# An antibody Fv against a KTSC domain, change by change

The binder covered a mixed surface on a KTSC domain-containing protein from Pseudomonadota: a polar loop of serines and glutamine, a glycine-bearing helix, strands carrying aromatic and basic side chains, and a loop presenting a phenylalanine.

Target sequence: MPIIPMIEVESSQIHSIGHDPNSNTLAIRFYRGFGSKKQPGATYHYEHFNADDYEAFRNAESKGKHFGAQIKPFASKHPYTRVAD

Starting design: VH: EVQLVQSGAEVKKPGASVKVSCKASGYTFSSYYNHWVRQAPGQGLEWIGGINLSNGGTKYRQKFQGRVTMTADTSTSTVYMELSSLRSEDTAVYYCARVPDYDDYYVFSDILHVWGQGTLVTVSS VL: DVQVTQSPSSLSASVGDRVTITCRSSQSLEDFAGNNVLSWYLHKPGKAPQLLIYEADILNSGVPDRFSGSGSGTDFTLTISSLQPEDFATYYCMQSFDSLLTFGQGTKVEIK

Backbone model:
Amino acid sequence: MPIIPMIEVESSQIHSIGHDPNSNTLAIRFYRGFGSKKQPGATYHYEHFNADDYEAFRNAESKGKHFGAQIKPFASKHPYTRVAD
Amino acid sequence: EVQLVQSGAEVKKPGASVKVSCKASGYTFSSYYNHWVRQAPGQGLEWIGGINLSNGGTKYRQKFQGRVTMTADTSTSTVYMELSSLRSEDTAVYYCARVPDYDDYYVFSDILHVWGQGTLVTVSS
Amino acid sequence: DVQVTQSPSSLSASVGDRVTITCRSSQSLEDFAGNNVLSWYLHKPGKAPQLLIYEADILNSGVPDRFSGSGSGTDFTLTISSLQPEDFATYYCMQSFDSLLTFGQGTKVEIK
């Protein structure tokens, strides 16, 4: 199965992100838990996420705030699926 | 270590108002939500509402709309819950509670990690 | 509004017993981050409630490992593997989907 390459980021809520420019797919792996219980969690794919969208997200000062403001509210624009573990 | 210390017990008459305070110490006053929960005698826990400490926005359970006001004073790290038009069924222990504190946290889940000691409010003639 | 219903409302058990409490939600509690936004609390008379389990199955720091949580979507379980005398309390599940909070009605656990 093809895998979108992921890079780890500094965030309390996002573990890693990636992008496939051929399919315009954003991949986000979220954290679970907090403090000493914080651990990598589920990965989601978001469709119709072009290179400009990814550049804005990758360069955001807070990936968590960017996701909550610019991606999460727009599910009709960016249909998403949970990636099987 | 985070602590939440609430104001002392109150005795009120029906129709009055009560304002309960909840002071935070031990870390930054920048978490997203502080919530209020009560327990009347013989009853379960009941959520009243919450205040987003980053922007002052509030959410209240519908049954309390119009009677509850939550405010925060960032200079003293204190949140307040005011309940007006008190009735005998408002007799309860009132708790404040906070979600975990993060720098870039966008809350996906409001979990009540730290709790105050509770404030007994008694409404009687 | 999302409702949660606990079962049973009360139970009596002996020290060392395995205790299971269930919580059912009127809708799925899985959020956009893949977390089930369900938590479990312990409440004793005269004390503040105490967080036990969050995100359905994560044990809060400092909570004994005889407590565990499981489930996803709409059906969730709190388990106490070997009941201790200090576990006499009322247990609550709470959902927080969309930052609107709802407690279950509570389960009172009595120690014989």

All structures and outcomes here reflect what a model predicted for the interface, and none was measured in a laboratory. Binder residues are marked VH or VL, and unmarked residues belong to the target. Numbering runs sequentially along each chain rather than following an antibody scheme.

At the start, CDR-H3 reached S11, S12, Q13, F30 and G68, while CDR-L1 met F30, Y44, K72 and R82. CDR-L2 paired acidic side chains with R32, and both chains gathered around F34.

## 1. VH position 105

Changing Y to G at position 105 of VH gave a higher predicted affinity, and the change was kept. The tyrosine had only grazed S12 and Q13, and glycine made no lasting contact. Its CDR-H3 neighbors shifted: VH Y102 settled against Q13, VH Y106 hydrogen-bonded to K72, and VH D104 gained a backbone bond to S62 while losing its bond to the S12 backbone. Glycine's flexibility may have let the loop fit better.

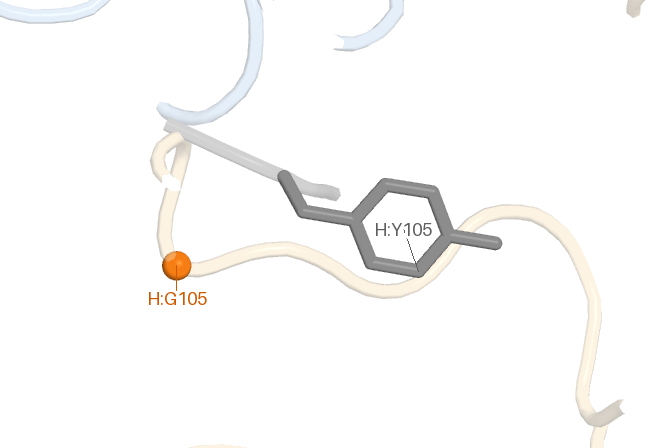
Y to G at VH position 105, with the old binder laid onto the new pose, the old side chain gray and the new residue orange; no target residue (otherwise blue) is near enough to draw. Only one of the repeated predictions is pictured each time, with dashes for its possible hydrogen bonds; the text follows the consensus of the predictions, so the two can differ.

## 2. VH position 104

With D to Q at position 104 of VH, the modelled interaction got weaker. Aspartate had hydrogen-bonded to S11, bonded through its backbone to S62 and rested against G64. Glutamine merely brushed S62 and K65, and VH D103 lost a bond to the S12 backbone. The longer, neutral side chain apparently fitted poorly between the polar loop and the helix, and aspartate stayed.

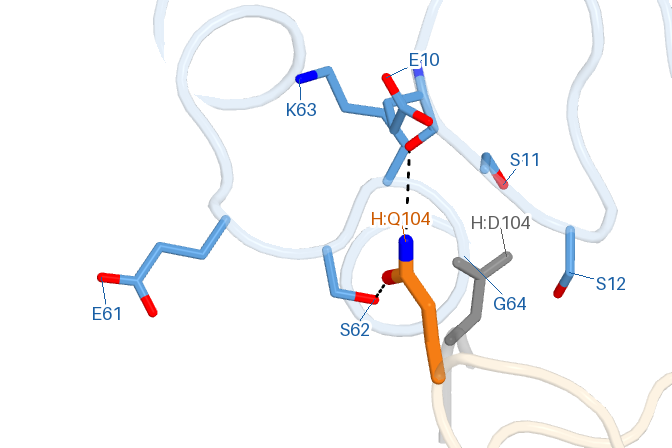
D to Q at VH position 104, with target residues including S11, S12, S62 and G64.

## 3. VH positions 100 and 108

This variant combined P to Y at position 100 with F to Y at position 108, both in VH, and predicted affinity was much lower. VH Y100 still met F34, and VH Y108 still lay against Q13, F30 and F67. However, its backbone bond to Q13 disappeared, as did hydrogen bonds from VH D103 to S12. Losing proline's rigidity or placing a hydroxyl among aromatic rings could each have disturbed the loop. Neither change was kept.

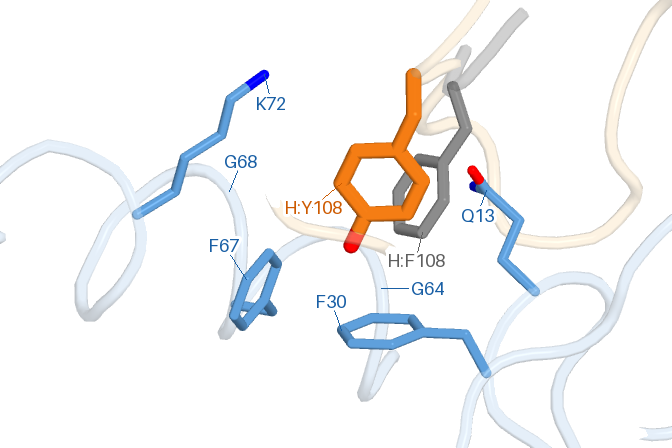
F to Y at VH position 108, with target residues including Q13, F30 and F67.

## 4. VH position 104 and VL position 32

Pairing D to G at position 104 of VH with F to Q at position 32 of VL was computed to be unfavorable. Glycine gave up the bonds to S11 and S62, and VH F108 lost its backbone bond to Q13. In CDR-L1, glutamine left F30 but stayed against F67 and K72, reached Y80, and formed backbone-mediated bonds with Y46 and K72. These gains apparently did not offset the losses, though the two changes could not be judged separately. Both were dropped.

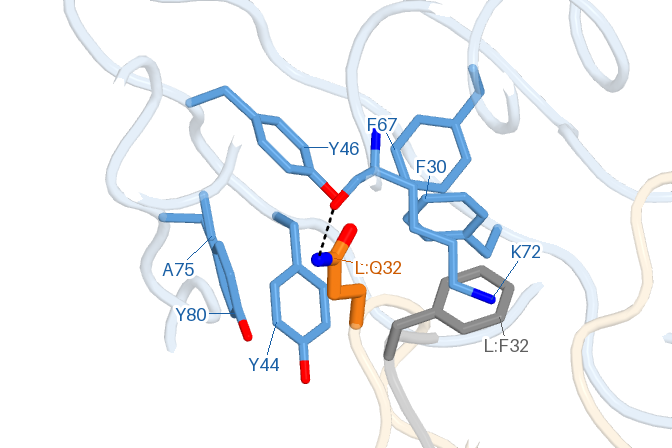
F to Q at VL position 32, with target residues including F30, Y46, F67, K72 and Y80.

## 5. VH positions 103 and 108

After D to T at position 103 and F to L at position 108 of VH, the modelled interface deteriorated. VH D103 had held S12 through side-chain and backbone hydrogen bonds, whereas threonine scarcely reached it. Leucine kept Q13 but lost F30 and F67. Either the polar or the aromatic loss could have been responsible, and the pair was set aside.

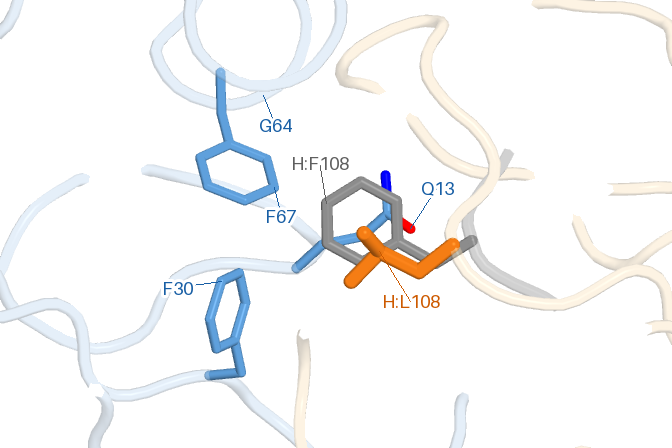
F to L at VH position 108, with target Q13, F30, G64 and F67.

## 6. VL positions 33 and 57

A variant with A to L at position 33 and D to E at position 57 of VL was expected to be a far weaker binder. Leucine kept F30 and added a backbone bond to Y44, and glutamate preserved the salt bridge with R32. Nearby, however, VL E30 lost its salt bridge with R82, and VL E55 lost close contact with R32 and its bond to the G33 backbone. Extra bulk at either position may have displaced these neighbors. Neither change went forward.

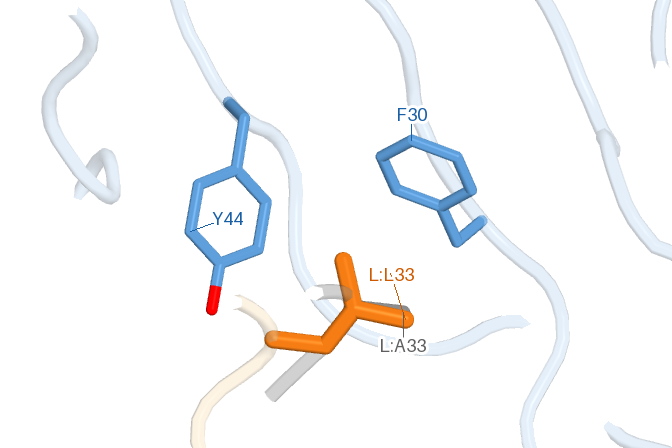
A to L at VL position 33, with target F30 and Y44.

## 7. VH position 108

On its own, F to L at position 108 of VH lowered predicted affinity. Leucine retained Q13 and F30 but missed F67, while VH Y106 moved against Q13, F67 and K72. A flat ring probably suited this aromatic patch better than a smaller, branched side chain, and phenylalanine stayed. Since leucine alone was enough for a setback, the effect of threonine in variant 5 remained unknown.

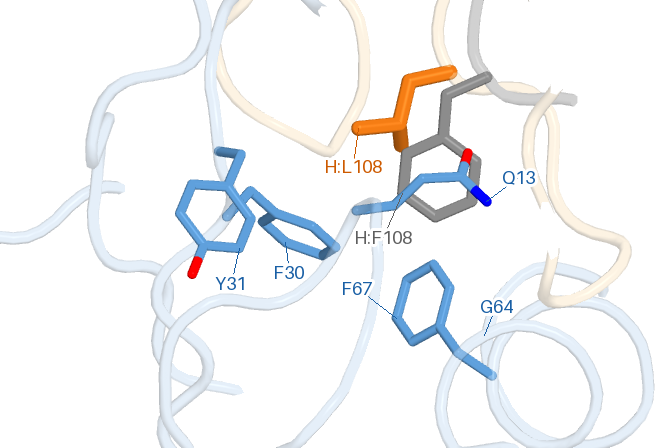
F to L at VH position 108, with target Q13, F30, Y31, G64 and F67.

## 8. VH position 104

Changing D to N at position 104 of VH weakened the modelled interaction. Asparagine kept the backbone bond to S62 but lost S11 and G64. Because it is nearly the size of aspartate, the result suggested that the carboxylate itself mattered, perhaps as a stronger hydrogen-bond acceptor. Aspartate was again retained.

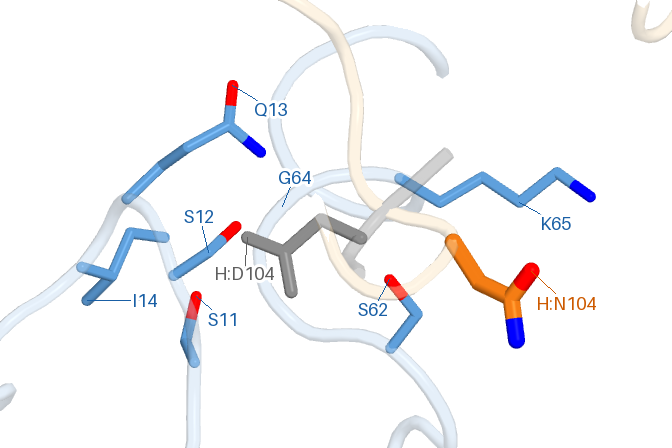
D to N at VH position 104, with target residues including S11, S62 and G64.

## 9. VL position 54

With Y to Q at position 54 of VL, a framework site, the modelled interface improved, making this the best design so far. Like tyrosine, glutamine touched F34 and hydrogen-bonded to its backbone, though it no longer covered G33. VL L51 now met F34, and VL N35 reached R32 and the Y31 backbone, while VL E55 lost its salt bridge with R32. The slimmer side chain may have let its neighbors approach in this setting.

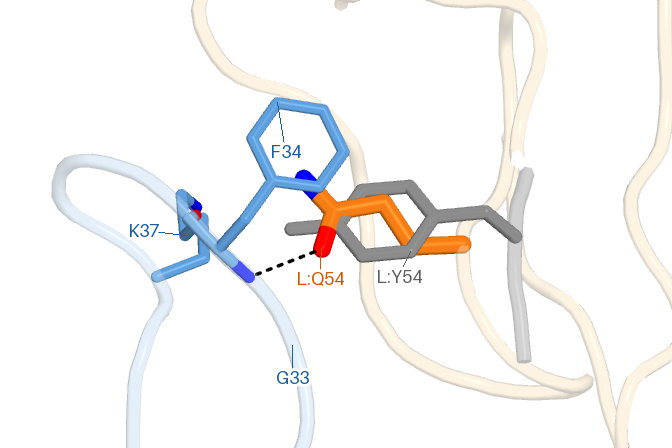
Y to Q at VL position 54, with target G33, F34 and K37.

## 10. VH position 106

The change of Y to F at position 106 of VH was computed to be unfavorable. Tyrosine had rested on G68 and bonded through its backbone to Q13. Phenylalanine spread across Q13, G64, F67 and G68 but lacked that bond, and backbone bonds from VH D103 to S12 and VL L59 to K37 also vanished. The more hydrophobic ring may have drawn the loop out of its hydrogen-bonding position. Tyrosine stayed.

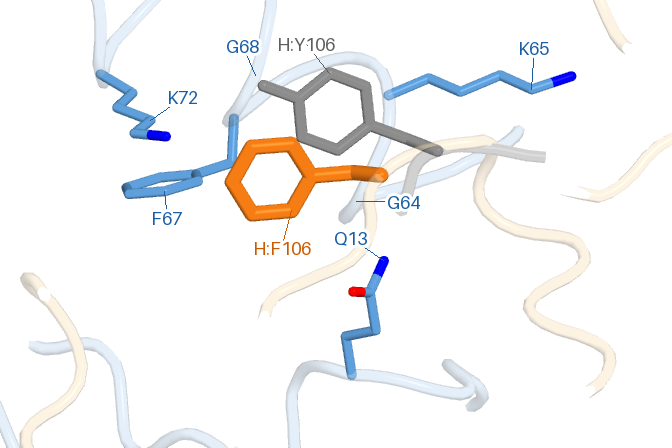
Y to F at VH position 106, with target residues including Q13, G64, F67 and G68.

## 11. VL position 59

Changing L to V at position 59 of VL left predicted affinity about the same. The backbone bond from this CDR-L2 residue to K37 faded to a glancing contact, and VH D104 traded a bond to S62 for contact with S11. The K37 bond therefore seemed dispensable here, but with no gain, leucine remained.

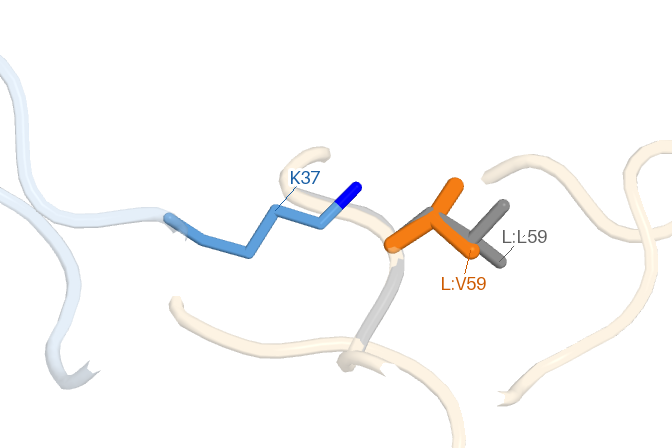
L to V at VL position 59, with target K37.

## 12. VH position 101 and VL position 31

Together, D to Y at position 101 of VH and D to N at position 31 of VL strengthened the modelled interaction, and both joined the best design so far. The contacts did not explain this. VH position 101 had no persistent partner before or after, and VL position 31 only skimmed Y44 in either form. VH F108 even lost F67, and VL F32 lost F30. Reduced negative charge or altered loop shape might have helped, but neither change could be credited alone.

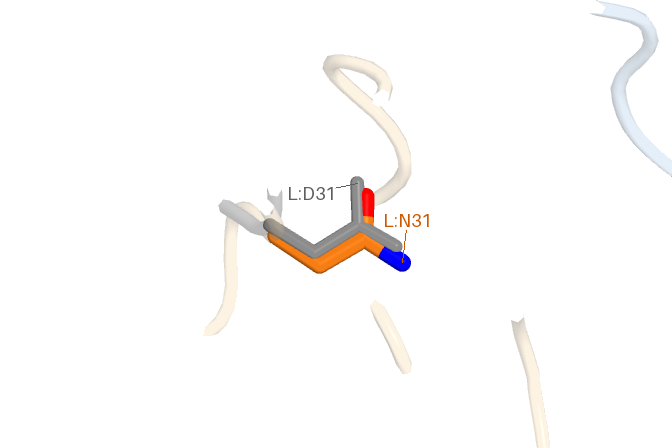
D to N at VL position 31, with no target residue near enough to draw.

## 13. VH position 100 and VL position 59

Combining P to L at position 100 of VH with L to V at position 59 of VL gave a lower predicted affinity. VH L100 still touched F34, but the VL backbone bond to K37 was lost, VH Y102 left Q13, and VL L51 left F34. Valine alone had made little difference in an earlier design, so losing proline's constraint on CDR-H3 was the likelier cause. Both changes were dropped.

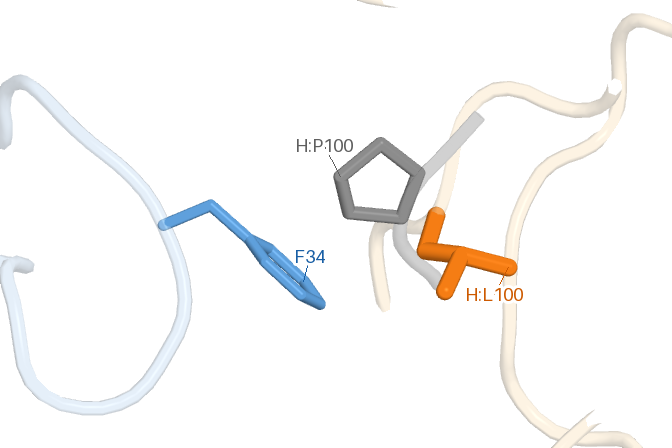
P to L at VH position 100, with target F34.

## 14. VH position 106 and VL position 35

With Y to Q at position 106 of VH and N to Y at position 35 of VL, the modelled interface deteriorated sharply. Glutamine kept the backbone bond to Q13 but no longer covered G68, where the lack of a side chain leaves room for a ring against the helix. VL Y35 preserved asparagine's contacts and also leaned on Y31, while VH F108 regained F67 and VL E55 its salt bridge with R32. The contacts poorly explained so large a decline, though uncovering G68 or crowding CDR-L1 may have contributed. Neither change was kept.

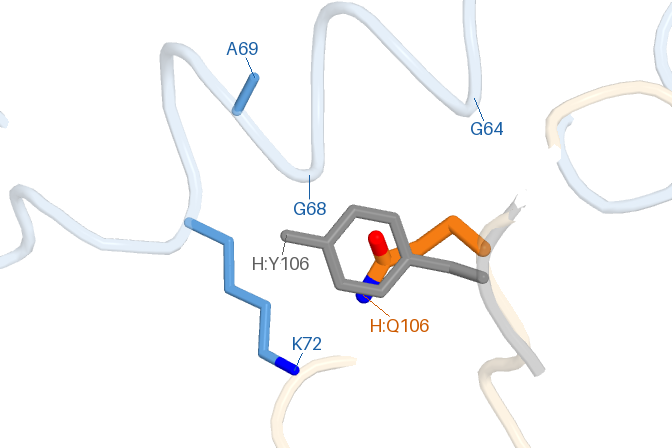
Y to Q at VH position 106, with target G64, G68, A69 and K72.

## 15. VL position 54

Reverting Q to Y at position 54 of VL left the modelled interaction essentially unchanged. Tyrosine again covered G33 and F34 and bonded to the F34 backbone. VL E30 regained its bond to Y44 and VL E55 its salt bridge with R32, while VL L51 lost F34. These exchanges appeared to balance, suggesting that glutamine's earlier advantage depended on the surrounding sequence. Glutamine was retained.

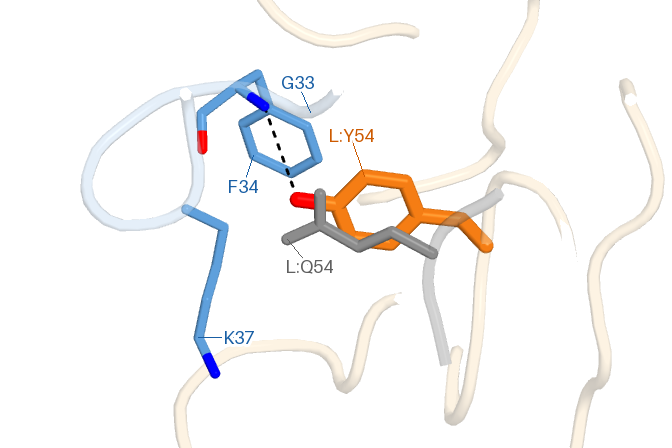
Q to Y at VL position 54, with target G33, F34 and K37.

## The final design and what the target wants

Variant 12 was the best overall. It carried D to Y at position 101 and Y to G at position 105 of VH, with D to N at position 31 and Y to Q at position 54 of VL. Its interface was confidently predicted, and it was expected to be a much stronger binder than the starting design.

Final design: VH: EVQLVQSGAEVKKPGASVKVSCKASGYTFSSYYNHWVRQAPGQGLEWIGGINLSNGGTKYRQKFQGRVTMTADTSTSTVYMELSSLRSEDTAVYYCARVPYYDDGYVFSDILHVWGQGTLVTVSS VL: DVQVTQSPSSLSASVGDRVTITCRSSQSLENFAGNNVLSWYLHKPGKAPQLLIQEADILNSGVPDRFSGSGSGTDFTLTISSLQPEDFATYYCMQSFDSLLTFGQGTKVEIK

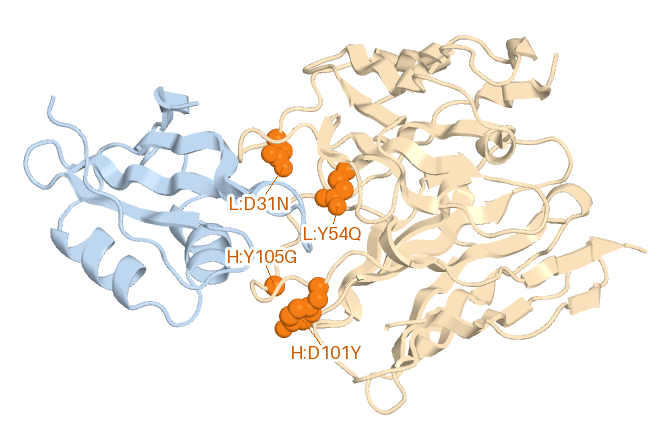
The final complex, with the target pale blue, the binder pale orange and the side chains that differ from the start as orange spheres.

The predictions favored a CDR-H3 with short acidic side chains facing the polar loop: in the final design, VH D103 bonded to S12 and VH D104 to Q13, though only the latter was varied alone. They also favored tyrosine at VH position 106 over G68, phenylalanine at VH position 108 against Q13 and F30, and probably proline at VH position 100 beside F34.

VH I111, VH H113 and VL L51 also surrounded F34, whose backbone accepted a hydrogen bond from either glutamine or tyrosine at VL position 54. Acidic VL E30 and VL D57 paired with R82 and R32, and the VL F32 ring met F67 and K72.

The predictions argued against replacing the VH D104 carboxylate, removing the VH Y106 hydroxyl or shrinking VH F108. Larger side chains at VL positions 33, 35 and 57 were also suspect, though tested only in pairs. The computed gains came mostly from positions with little direct contact, where added flexibility or reduced charge may have helped while the main contacting side chains were preserved.